# Nanobody substitutions against ribose-5-phosphate isomerase

The target was ribose-5-phosphate isomerase from *Clostridium kluyveri*.

Target sequence: MKRYFTDKEKVYCKIIDILCEYKGLHKQDLLQILKDRSCKHLYFLLIKKYKCCDLELIQKDFPLLNKNNIKNNIKKAEEKLLLNKHIREMYFEAEEILNKAK

Starting nanobody, numbered sequentially along the chain: QVQLVESGGGLVQAGGSLRLSCAASERLDNLHVMGWFRQAPGKEREFVAAISLSSGSTDYADSVKGRFTISRDNNKNTISLQMNSLKPEDTAVYYCAAIEEVSSFGPGGPLFHWGQGTQVTVSS

Backbone model:
Amino acid sequence: MKRYFTDKEKVYCKIIDILCEYKGLHKQDLLQILKDRSCKHLYFLLIKKYKCCDLELIQKDFPLLNKNNIKNNIKKAEEKLLLNKHIREMYFEAEEILNKAK
Amino acid sequence: QVQLVESGGGLVQAGGSLRLSCAASERLDNLHVMGWFRQAPGKEREFVAAISLSSGSTDYADSVKGRFTISRDNNKNTISLQMNSLKPEDTAVYYCAAIEEVSSFGPGGPLFHWGQGTQVTVSS
């Protein structure tokens, strides 16, 4: 059976790949994305930027996240984007990678 | 759509001062974080300073700490960047940036709103 992914699903998978590469995570260790604070902030910034905030999409990887969790984490990450050097550097590097992959 | 308009750029001698302003088309209460970036010819856009509009916390690039101060004025719906002890390496186009507060679950609009920029030139 052949599946067709939406453009959004393809971008989401690339976001996960970037996060795994940044932290040296293997794909079986996806839960570590939410345990590492900088990786967590970057995750929420990227899903917002690239319009991947669909609950069903997120819950495939992180089934315990709900709409309020996602909203609150995006808001926290947005503040860190401009107020934390490490987070903004990671974000702009990831944005460059994702924009080229279009 | 949030619109940002920078002003206050110009030509100044090294050691001088300038004050940049950024006016927002929406009330600052509707914005989450604002800041300044700059870009010199042939270089990547770099962070300069930011202020949280919810907490008042600030951050600065190491290259401008102690010389630049970011502030807000809710009455004028602006943020400002006071630039003292200017150096030729501060020469750049300065861009205002804002992150608006997303009101509900969903992707929303763009992450950043950018101004069109104002030129700052520091002569030797």
């Amino acid at each position: 059976m052949k599946r067709y992914f939406t453009d959004k699903e393809k971008v989401y998978c690339k976001i996960i790949d970037i996060l795994c590469e940044y932290k040296g995570l293997h794909k079986q260790d996806l839960l570590q994305i939410l345990k590492d604070r900088s990786c967590k902030h970057l995750y929420f910034l990227l899903i917002k930027k690239y319009k991947c905030c669909d609950l069903e999409l997120i819950q495939k990887d992180f089934p315990l996240l709900n709409k309020n969790n996602i909203k609150n984490n995006i808001k926290k990450a947005e503040e860190k984007l401009l107020l934390n050097k490490h987070i903004r550097e990671m974000y702009f590097e990831a944005e460059e990678i994702l924009n080229k992959a279009k | 759509q949030v619109q940002l308009v920078e002003s206050g750029g110009g030509l100044v001698q090294a050691g001088g001062s300038l004050r940049l302003s950024c006016a927002a088309s929406e009330r600052l209460d509707n914005l989450h974080v604002m800041g300044w970036f700059r870009q010199a010819p042939g270089k990547e856009r770099e962070f300069v300073a930011a202020i949280s509009l919810s907490s008042g916390s600030t951050d600065y690039a190491d290259s401008v700490k102690g010389r630049f101060t970011i502030s807000r004025d809710n009455n004028k719906n602006t943020i400002s960047l006071q630039m003292n002890s200017l150096k030729p390496e501060d020469t750049a186009v300065y861009y205002c940036a804002a992150i608006e507060e997303v009101s509900s679950f969903g992707p929303g609009g763009p992450l950043f709103h950018w101004g069109q920029g104002t030129q700052v030139t520091v002569s030797s």

Binding was never measured; all structures and effects described here came from prediction.

## Round 1: Gly108Ser/Leu111Ser

In the nanobody's CDR3, Gly108 grazed the target's Lys51, while Leu111 lay against target Leu45, Lys49, Leu81 and Tyr91. My read of the prediction for the two serines was a large loss in affinity. No reliable pose emerged. A small polar residue probably could not replace leucine in that greasy patch, although Ser108 may have contributed.

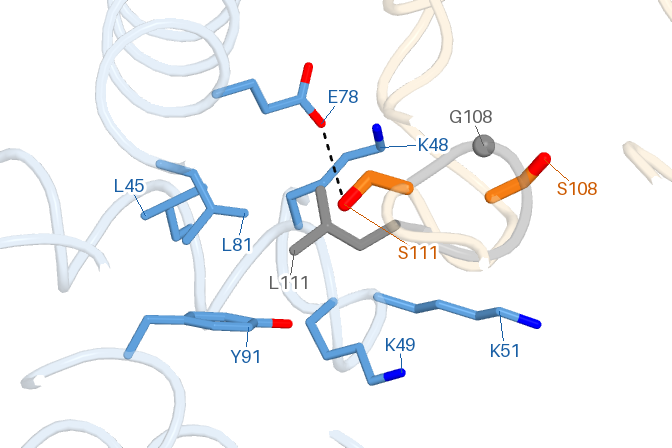
Leu111Ser/Gly108Ser near Leu45, Lys51, Leu81 and Tyr91, with old side chains gray, new ones orange and target residues blue. The close-ups each come from a single predicted structure, whose polar contacts are dashed; the discussion ignores those that don't recur across predictions.

## Round 2: Val102Met

Val102 in CDR3 only brushed target Lys48 and Glu78. With methionine there, predicted binding went up. Met102 reached target Lys71 and Ile74, suggesting that a longer, flexible side chain found nonpolar surface beyond valine's reach. This variant became the template.

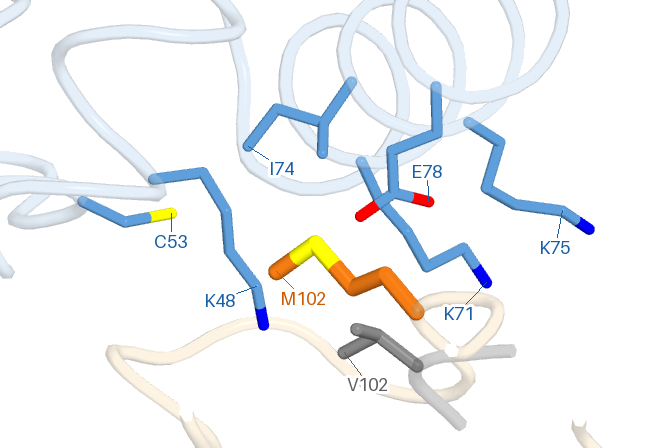
Val102Met with target Lys48, Lys71, Ile74 and Glu78.

## Round 3: His32Asn/Leu111Pro

His32 in CDR1 rested on target Lys75 and Glu79, and Leu111 occupied the patch around target Leu45 and Tyr91. Compared with the template, this pair was predicted to reduce affinity sharply. The complex could not be placed with confidence. Proline shortens the side chain and constrains the backbone, making it my main suspect, though it was not tested alone.

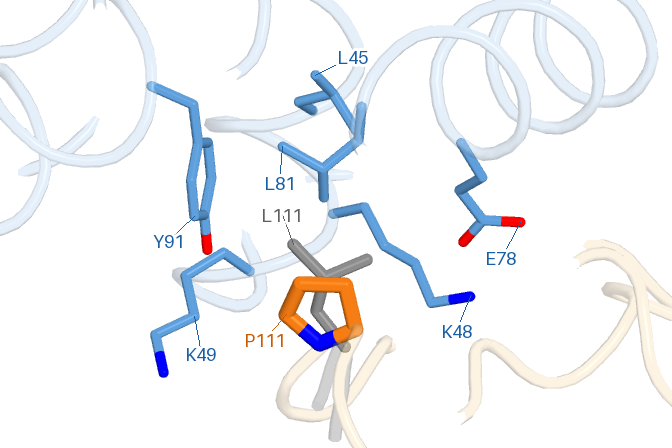
Leu111Pro with target Leu45, Leu81 and Tyr91.

## Round 4: Val33Ala/Glu101Leu/Phe105Tyr

Val33 in CDR1 touched target Glu79 and Leu82. In CDR3, Glu101 formed a salt bridge with target Lys75, and Phe105 contacted target Cys53, Asp54, Leu55, Lys67 and Ile70. The variant was expected to bind far more weakly than the template. Without a dependable pose, I could not apportion blame among a smaller side chain, a lost charge and an added hydroxyl.

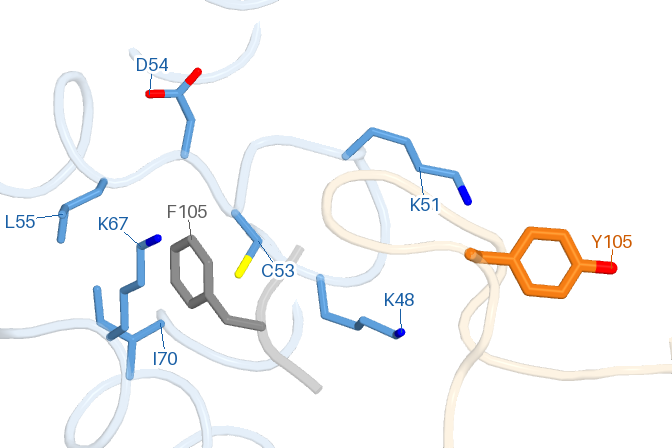
Phe105Tyr, laid onto the earlier pose, with target Cys53, Leu55, Lys67 and Ile70.

## Round 5: Glu100Lys/Gly108Thr

In CDR3, Glu100 sat at the edge of target Glu78, and the Gly108 backbone hydrogen-bonded to target Lys51. I read the model as a probable gain in affinity. Lys100 still only skimmed Glu78, and Thr108 lightly met target Lys48. Elsewhere, hydrogen bonds formed from binder His32 to the target's Lys75 backbone and from the binder's Ser103 backbone to target Lys71. Relieving repulsion near Glu78 or settling the loop could each explain the gain. Both substitutions entered the template.

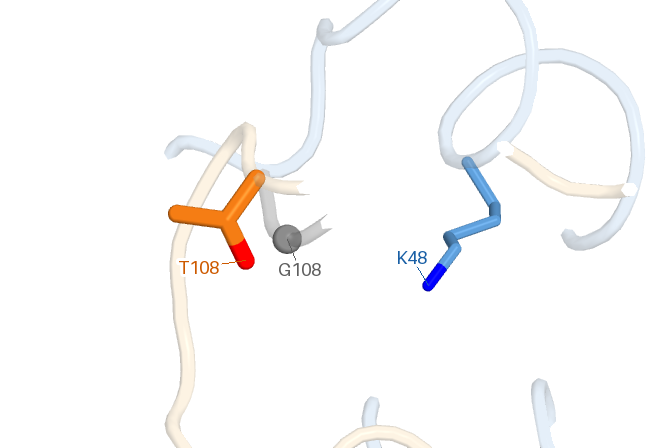
Gly108Thr beside target Lys48.

## Round 6: Glu101Leu/Phe105Tyr

Glu101 still paired with target Lys75, and Phe105 lay among target Cys53, Leu55, Ile70 and their neighbors. When both were replaced, computed binding fell steeply. Neither new residue kept a stable contact, and the hydrogen bonds from binder His32 and Ser103 disappeared. Val33Ala was therefore not needed for such a loss, but the salt bridge and the hydroxyl remained confounded.

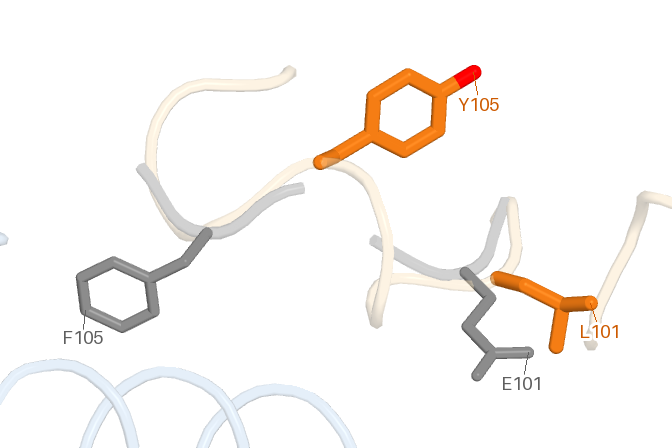
Phe105Tyr/Glu101Leu, with the old binder laid onto the new pose and no target residue close enough to draw.

## Round 7: Phe112Val

Phe112 in CDR3 covered target Leu81, Leu82 and Phe92. Valine was predicted to cut affinity severely relative to the template. Val112 made only glancing contact with Leu81, and binder Phe47 also lost target Leu82. Valine was apparently too short to span this hydrophobic surface.

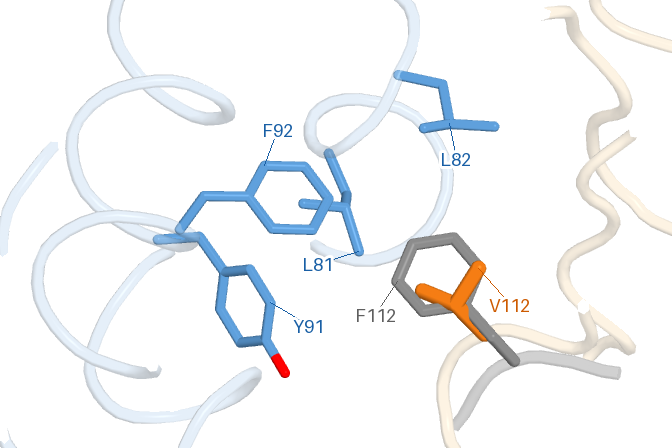
Phe112Val with target Leu81, Leu82, Tyr91 and Phe92.

## Round 8: His32Ser/Pro107Gly

His32 lay along target Lys75 and Glu79, bonding to the Lys75 backbone, while Pro107 in CDR3 leaned on target Lys51. The variant was expected to bind more weakly than the template. Ser32 scarcely reached target Glu78 and Glu79, and Gly107 had no lasting partner. Lost CDR1 packing seemed a likely cost, though glycine may also have loosened CDR3.

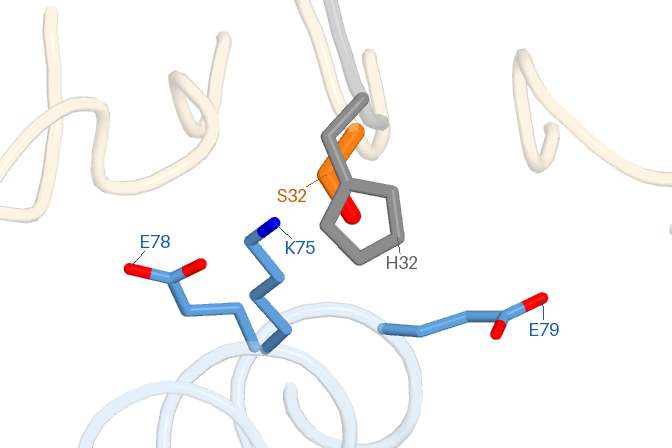
His32Ser with target Lys75, Glu78 and Glu79.

## Round 9: His32Trp/Leu111Trp

Here tryptophan replaced both His32, beside target Lys75 and Glu79, and Leu111, among target Leu45, Lys49, Glu78, Leu81 and Tyr91. My reading of the prediction was a heavy loss in affinity. No trustworthy pose was found. One or both indole rings were probably too bulky for the space available.

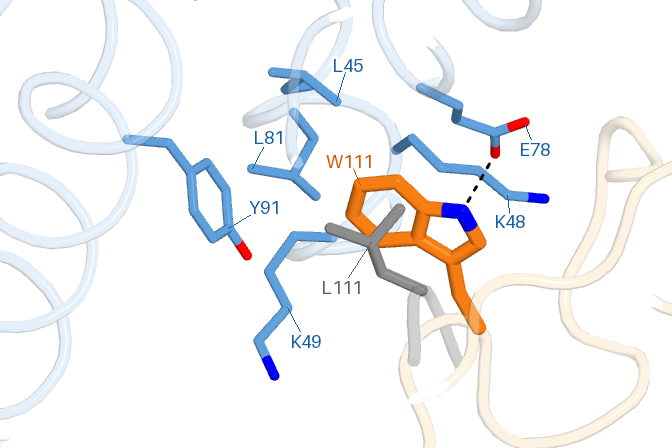
Leu111Trp with target Leu45, Lys49, Leu81 and Tyr91.

## Round 10: Pro107Leu/Leu111Met

Pro107 contacted target Lys51, and Leu111 filled its largely nonpolar site. With these substitutions applied, modelled binding stayed about flat. Leu107 made no persistent contact, but Met111 retained target Leu45, Lys49, Leu81 and Tyr91 and added Lys48. A flexible hydrophobe of similar size seemed an adequate stand-in for leucine. The template was kept.

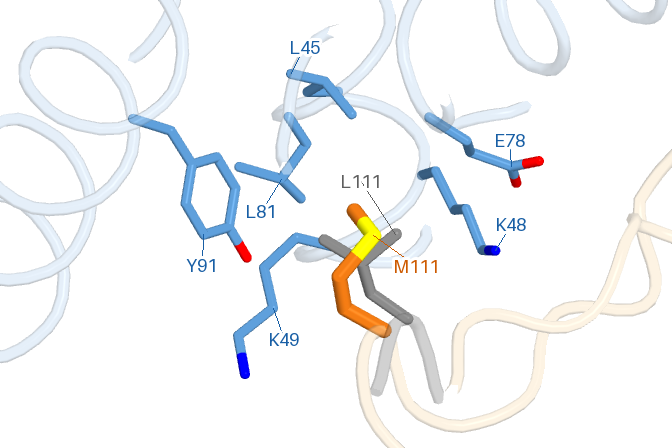
Leu111Met with target Leu45, Lys48, Lys49, Leu81 and Tyr91.

## Round 11: Phe105Leu

The Phe105 ring stretched from target Cys53, Asp54 and Leu55 to Lys67, Ile70 and Lys71. Against the template, leucine was predicted to reduce affinity. Leu105 held the Lys67, Ile70 and Lys71 side but let go of the other. Hydrophobicity alone seemed insufficient; the ring's breadth probably bridged the two surfaces.

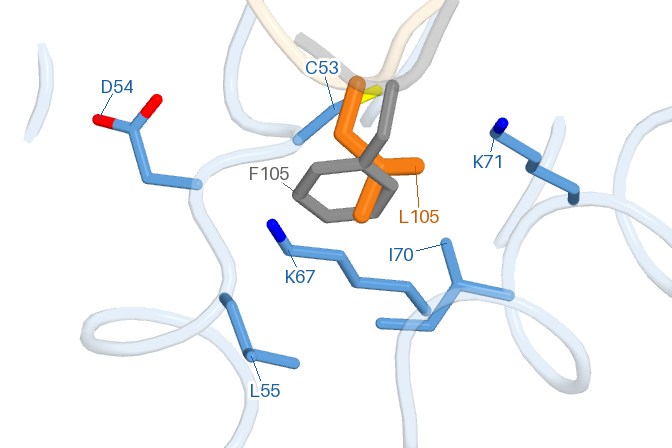
Phe105Leu with target Cys53, Asp54, Leu55, Lys67, Ile70 and Lys71.

## Round 12: His32Asn/Met102Val

His32 lay against target Lys75 and Glu79, and Met102 against target Lys48, Cys53 and Ile74. This variant's expected binding was weaker than the template's. Asn32 preserved the hydrogen bond to the Lys75 backbone without the packing, and Val102 touched only target Lys71. That agreed with round 2, where methionine's reach appeared to help, although Asn32 may have added to the loss.

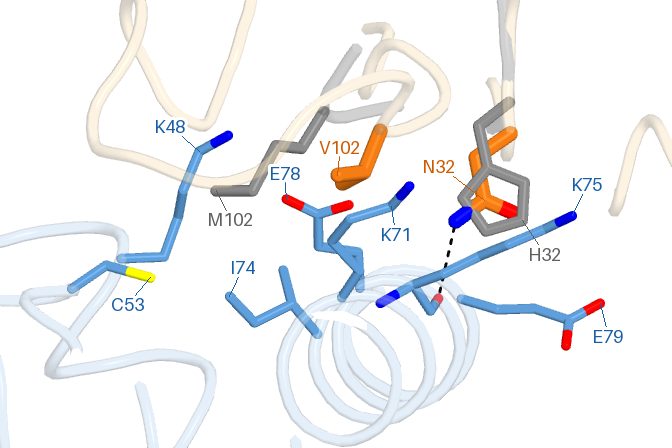
Met102Val/His32Asn with target Lys48, Cys53, Lys71, Ile74, Lys75 and Glu79.

## Round 13: Pro107Asp

Aspartate took the place of Pro107, which rested on target Lys51. I read the prediction as no real difference in affinity. Asp107 merely grazed target Lys48, forming no salt bridge, while the binder's Gly109 backbone bonded to that lysine. Proline's contact appeared dispensable, and the template stood.

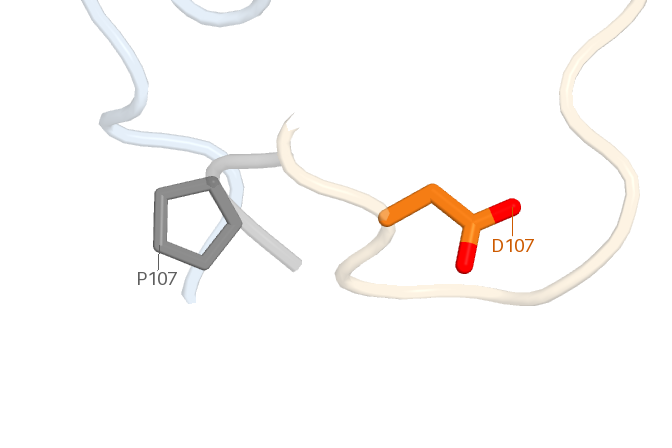
Pro107Asp, with the old binder laid onto the new pose and no target residue near enough to show.

## Round 14: Val33Ala/Glu101Leu/Phe112Leu

Val33 touched target Glu79 and Leu82, Glu101 paired with target Lys75, and Phe112 covered target Leu81, Leu82 and Phe92. With all three replaced, predicted binding rose. Ala33 kept Leu82, and Leu112 kept the partners of phenylalanine, which valine had not managed. Leu101 lay along target Lys75, Glu78 and Glu79, presumably against their aliphatic stems.

No single substitution could be credited, but the salt bridge was not essential in this setting. That shifted suspicion for rounds 4 and 6 toward Phe105Tyr. The triple variant became the template.

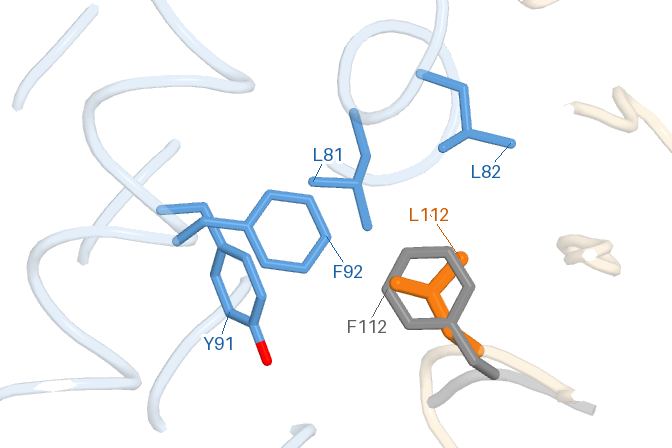
Phe112Leu with target Leu81, Leu82, Tyr91 and Phe92.

## Round 15: Phe105Leu/Gly109Asn/Leu111Ile

Within CDR3, Phe105 contacted target Cys53, Leu55, Lys67 and Ile70, Gly109 skirted target Lys48 and Lys51, and Leu111 sat in its patch. Compared with the new template, the combination was predicted to lower affinity. Leu105 retained only Cys53, and Ile111 lost target Glu78 and Leu81. New hydrogen bonds, including one from the Asn109 backbone to Lys48, apparently could not repay the lost packing.

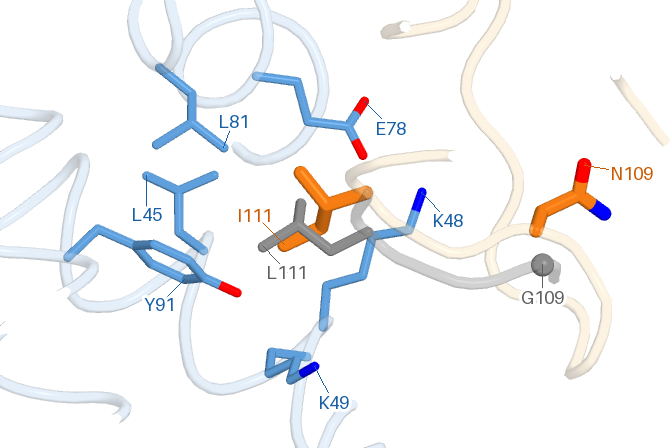
Leu111Ile/Gly109Asn with target Leu45, Lys48, Glu78, Leu81 and Tyr91.

## Round 16: Met102Pro/Phe105Tyr

Met102 lay on target Lys71 and Ile74, its backbone bonded to target Glu78, while Phe105 occupied the site by target Leu55 and Ile70. The variant was expected to show weaker binding than the template. Pro102, which has no backbone NH to donate, lost steady contact, and Tyr105 moved to target Lys71 and Lys75. The hydroxyl may have suited the original site poorly, but proline could also have redirected the loop.

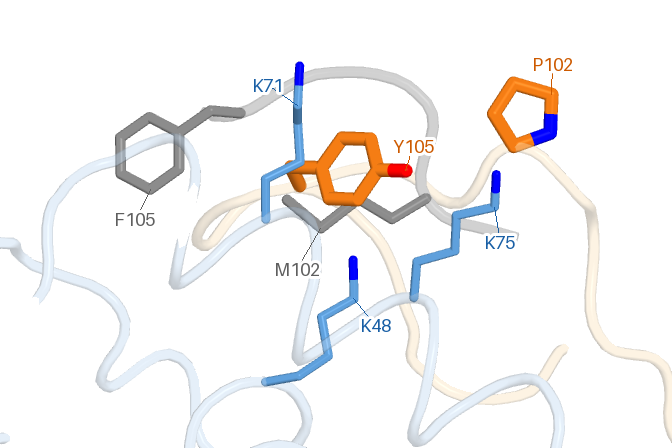
Phe105Tyr/Met102Pro near target Lys48, Lys71 and Lys75, with the old binder laid onto the new pose.

## Round 17: Ala33Tyr/Gly109Gln

Ala33 sat against target Leu82, and Gly109 passed close to target Lys48 and Lys51. My read of the model was a large drop in affinity. Tyr33 touched target Glu78, Glu79 and Leu82, and the Gln109 backbone bonded to target Lys49, but the pose shifted. Binder His32 lost Glu79, and framework Phe37 lost target Phe92. I suspect tyrosine acted as a wedge where alanine and valine had fitted, though Gln109 could share the blame.

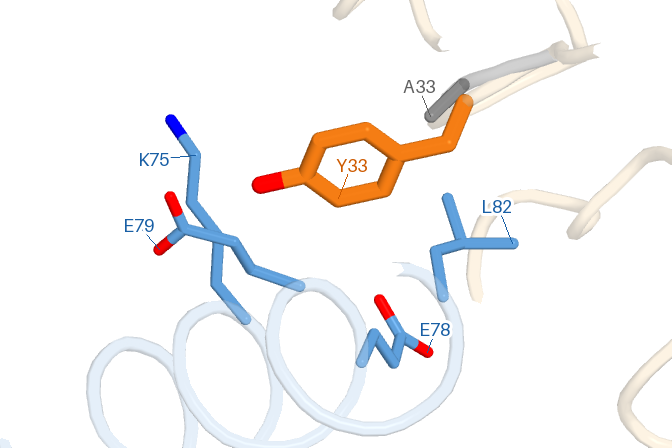
Ala33Tyr near target Lys75, Glu78, Glu79 and Leu82, with the old binder laid onto the new pose.

## Round 18: Ile51Phe

The binder's Ile51, in CDR2, made only marginal contact with target Leu83. With phenylalanine there, computed binding went down sharply. Phe51 was equally marginal, so its own contacts did not explain the result. Binder Ala33 lost target Leu82 and Leu101 lost target Lys75, perhaps because the ring disturbed the nanobody's internal packing.

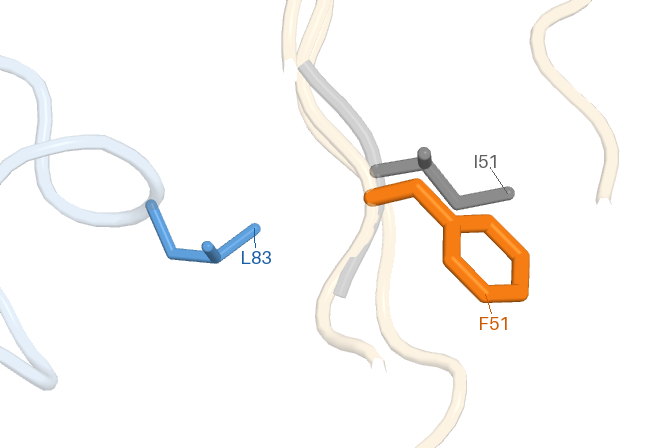
Ile51Phe beside target Leu83.

## The resulting design

The round 14 template was the best overall, carrying Val33Ala/Glu100Lys/Glu101Leu/Val102Met/Gly108Thr/Phe112Leu. It had a confidently modelled interface and was predicted to bind far better than the starting nanobody.

Final sequence: QVQLVESGGGLVQAGGSLRLSCAASERLDNLHAMGWFRQAPGKEREFVAAISLSSGSTDYADSVKGRFTISRDNNKNTISLQMNSLKPEDTAVYYCAAIKLMSSFGPTGPLLHWGQGTQVTVSS

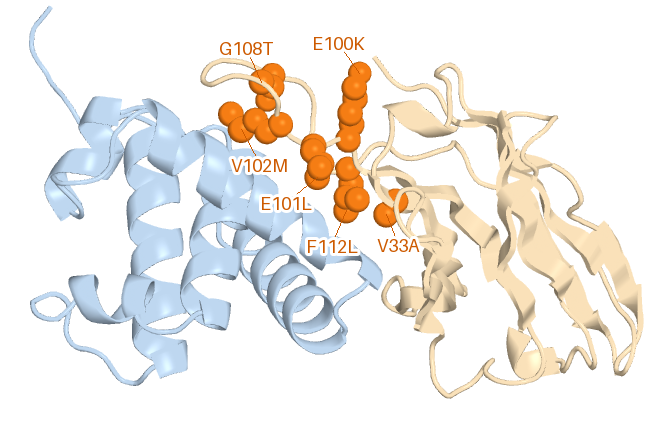
The whole final complex, target pale blue and binder pale orange, with side chains that differ from the start as orange spheres.

## What this target wants from a binder

The predictions favored well-fitted nonpolar side chains against the target's helices, supplied mainly by CDR3. Binder position 111 suited leucine or methionine against target Leu45, Leu81 and Tyr91. Position 112 suited leucine or phenylalanine over target Leu81, Leu82 and Phe92. Phenylalanine was preferred at 105, bridging target Leu55 and Ile70, and methionine at 102, reaching target Ile74. Position 101 accommodated glutamate or leucine beside target Lys75.

Outside CDR3, the models favored histidine at 32 near target Glu79 and a small residue at 33 over target Leu82. Binder Ile99 and Phe37 added hydrophobic packing, and binder Asp59 and Asp62 formed salt bridges with target Arg88 and Lys85, though none of these was varied. Binder position 107 was comparatively tolerant.

The clearest things to avoid, by prediction, were valine at 112, leucine at 105 and phenylalanine at 51. Tyrosine at 33 or 105, proline at 102, and serine, proline, isoleucine or tryptophan at 111 were also disfavored, but were seen only alongside other substitutions.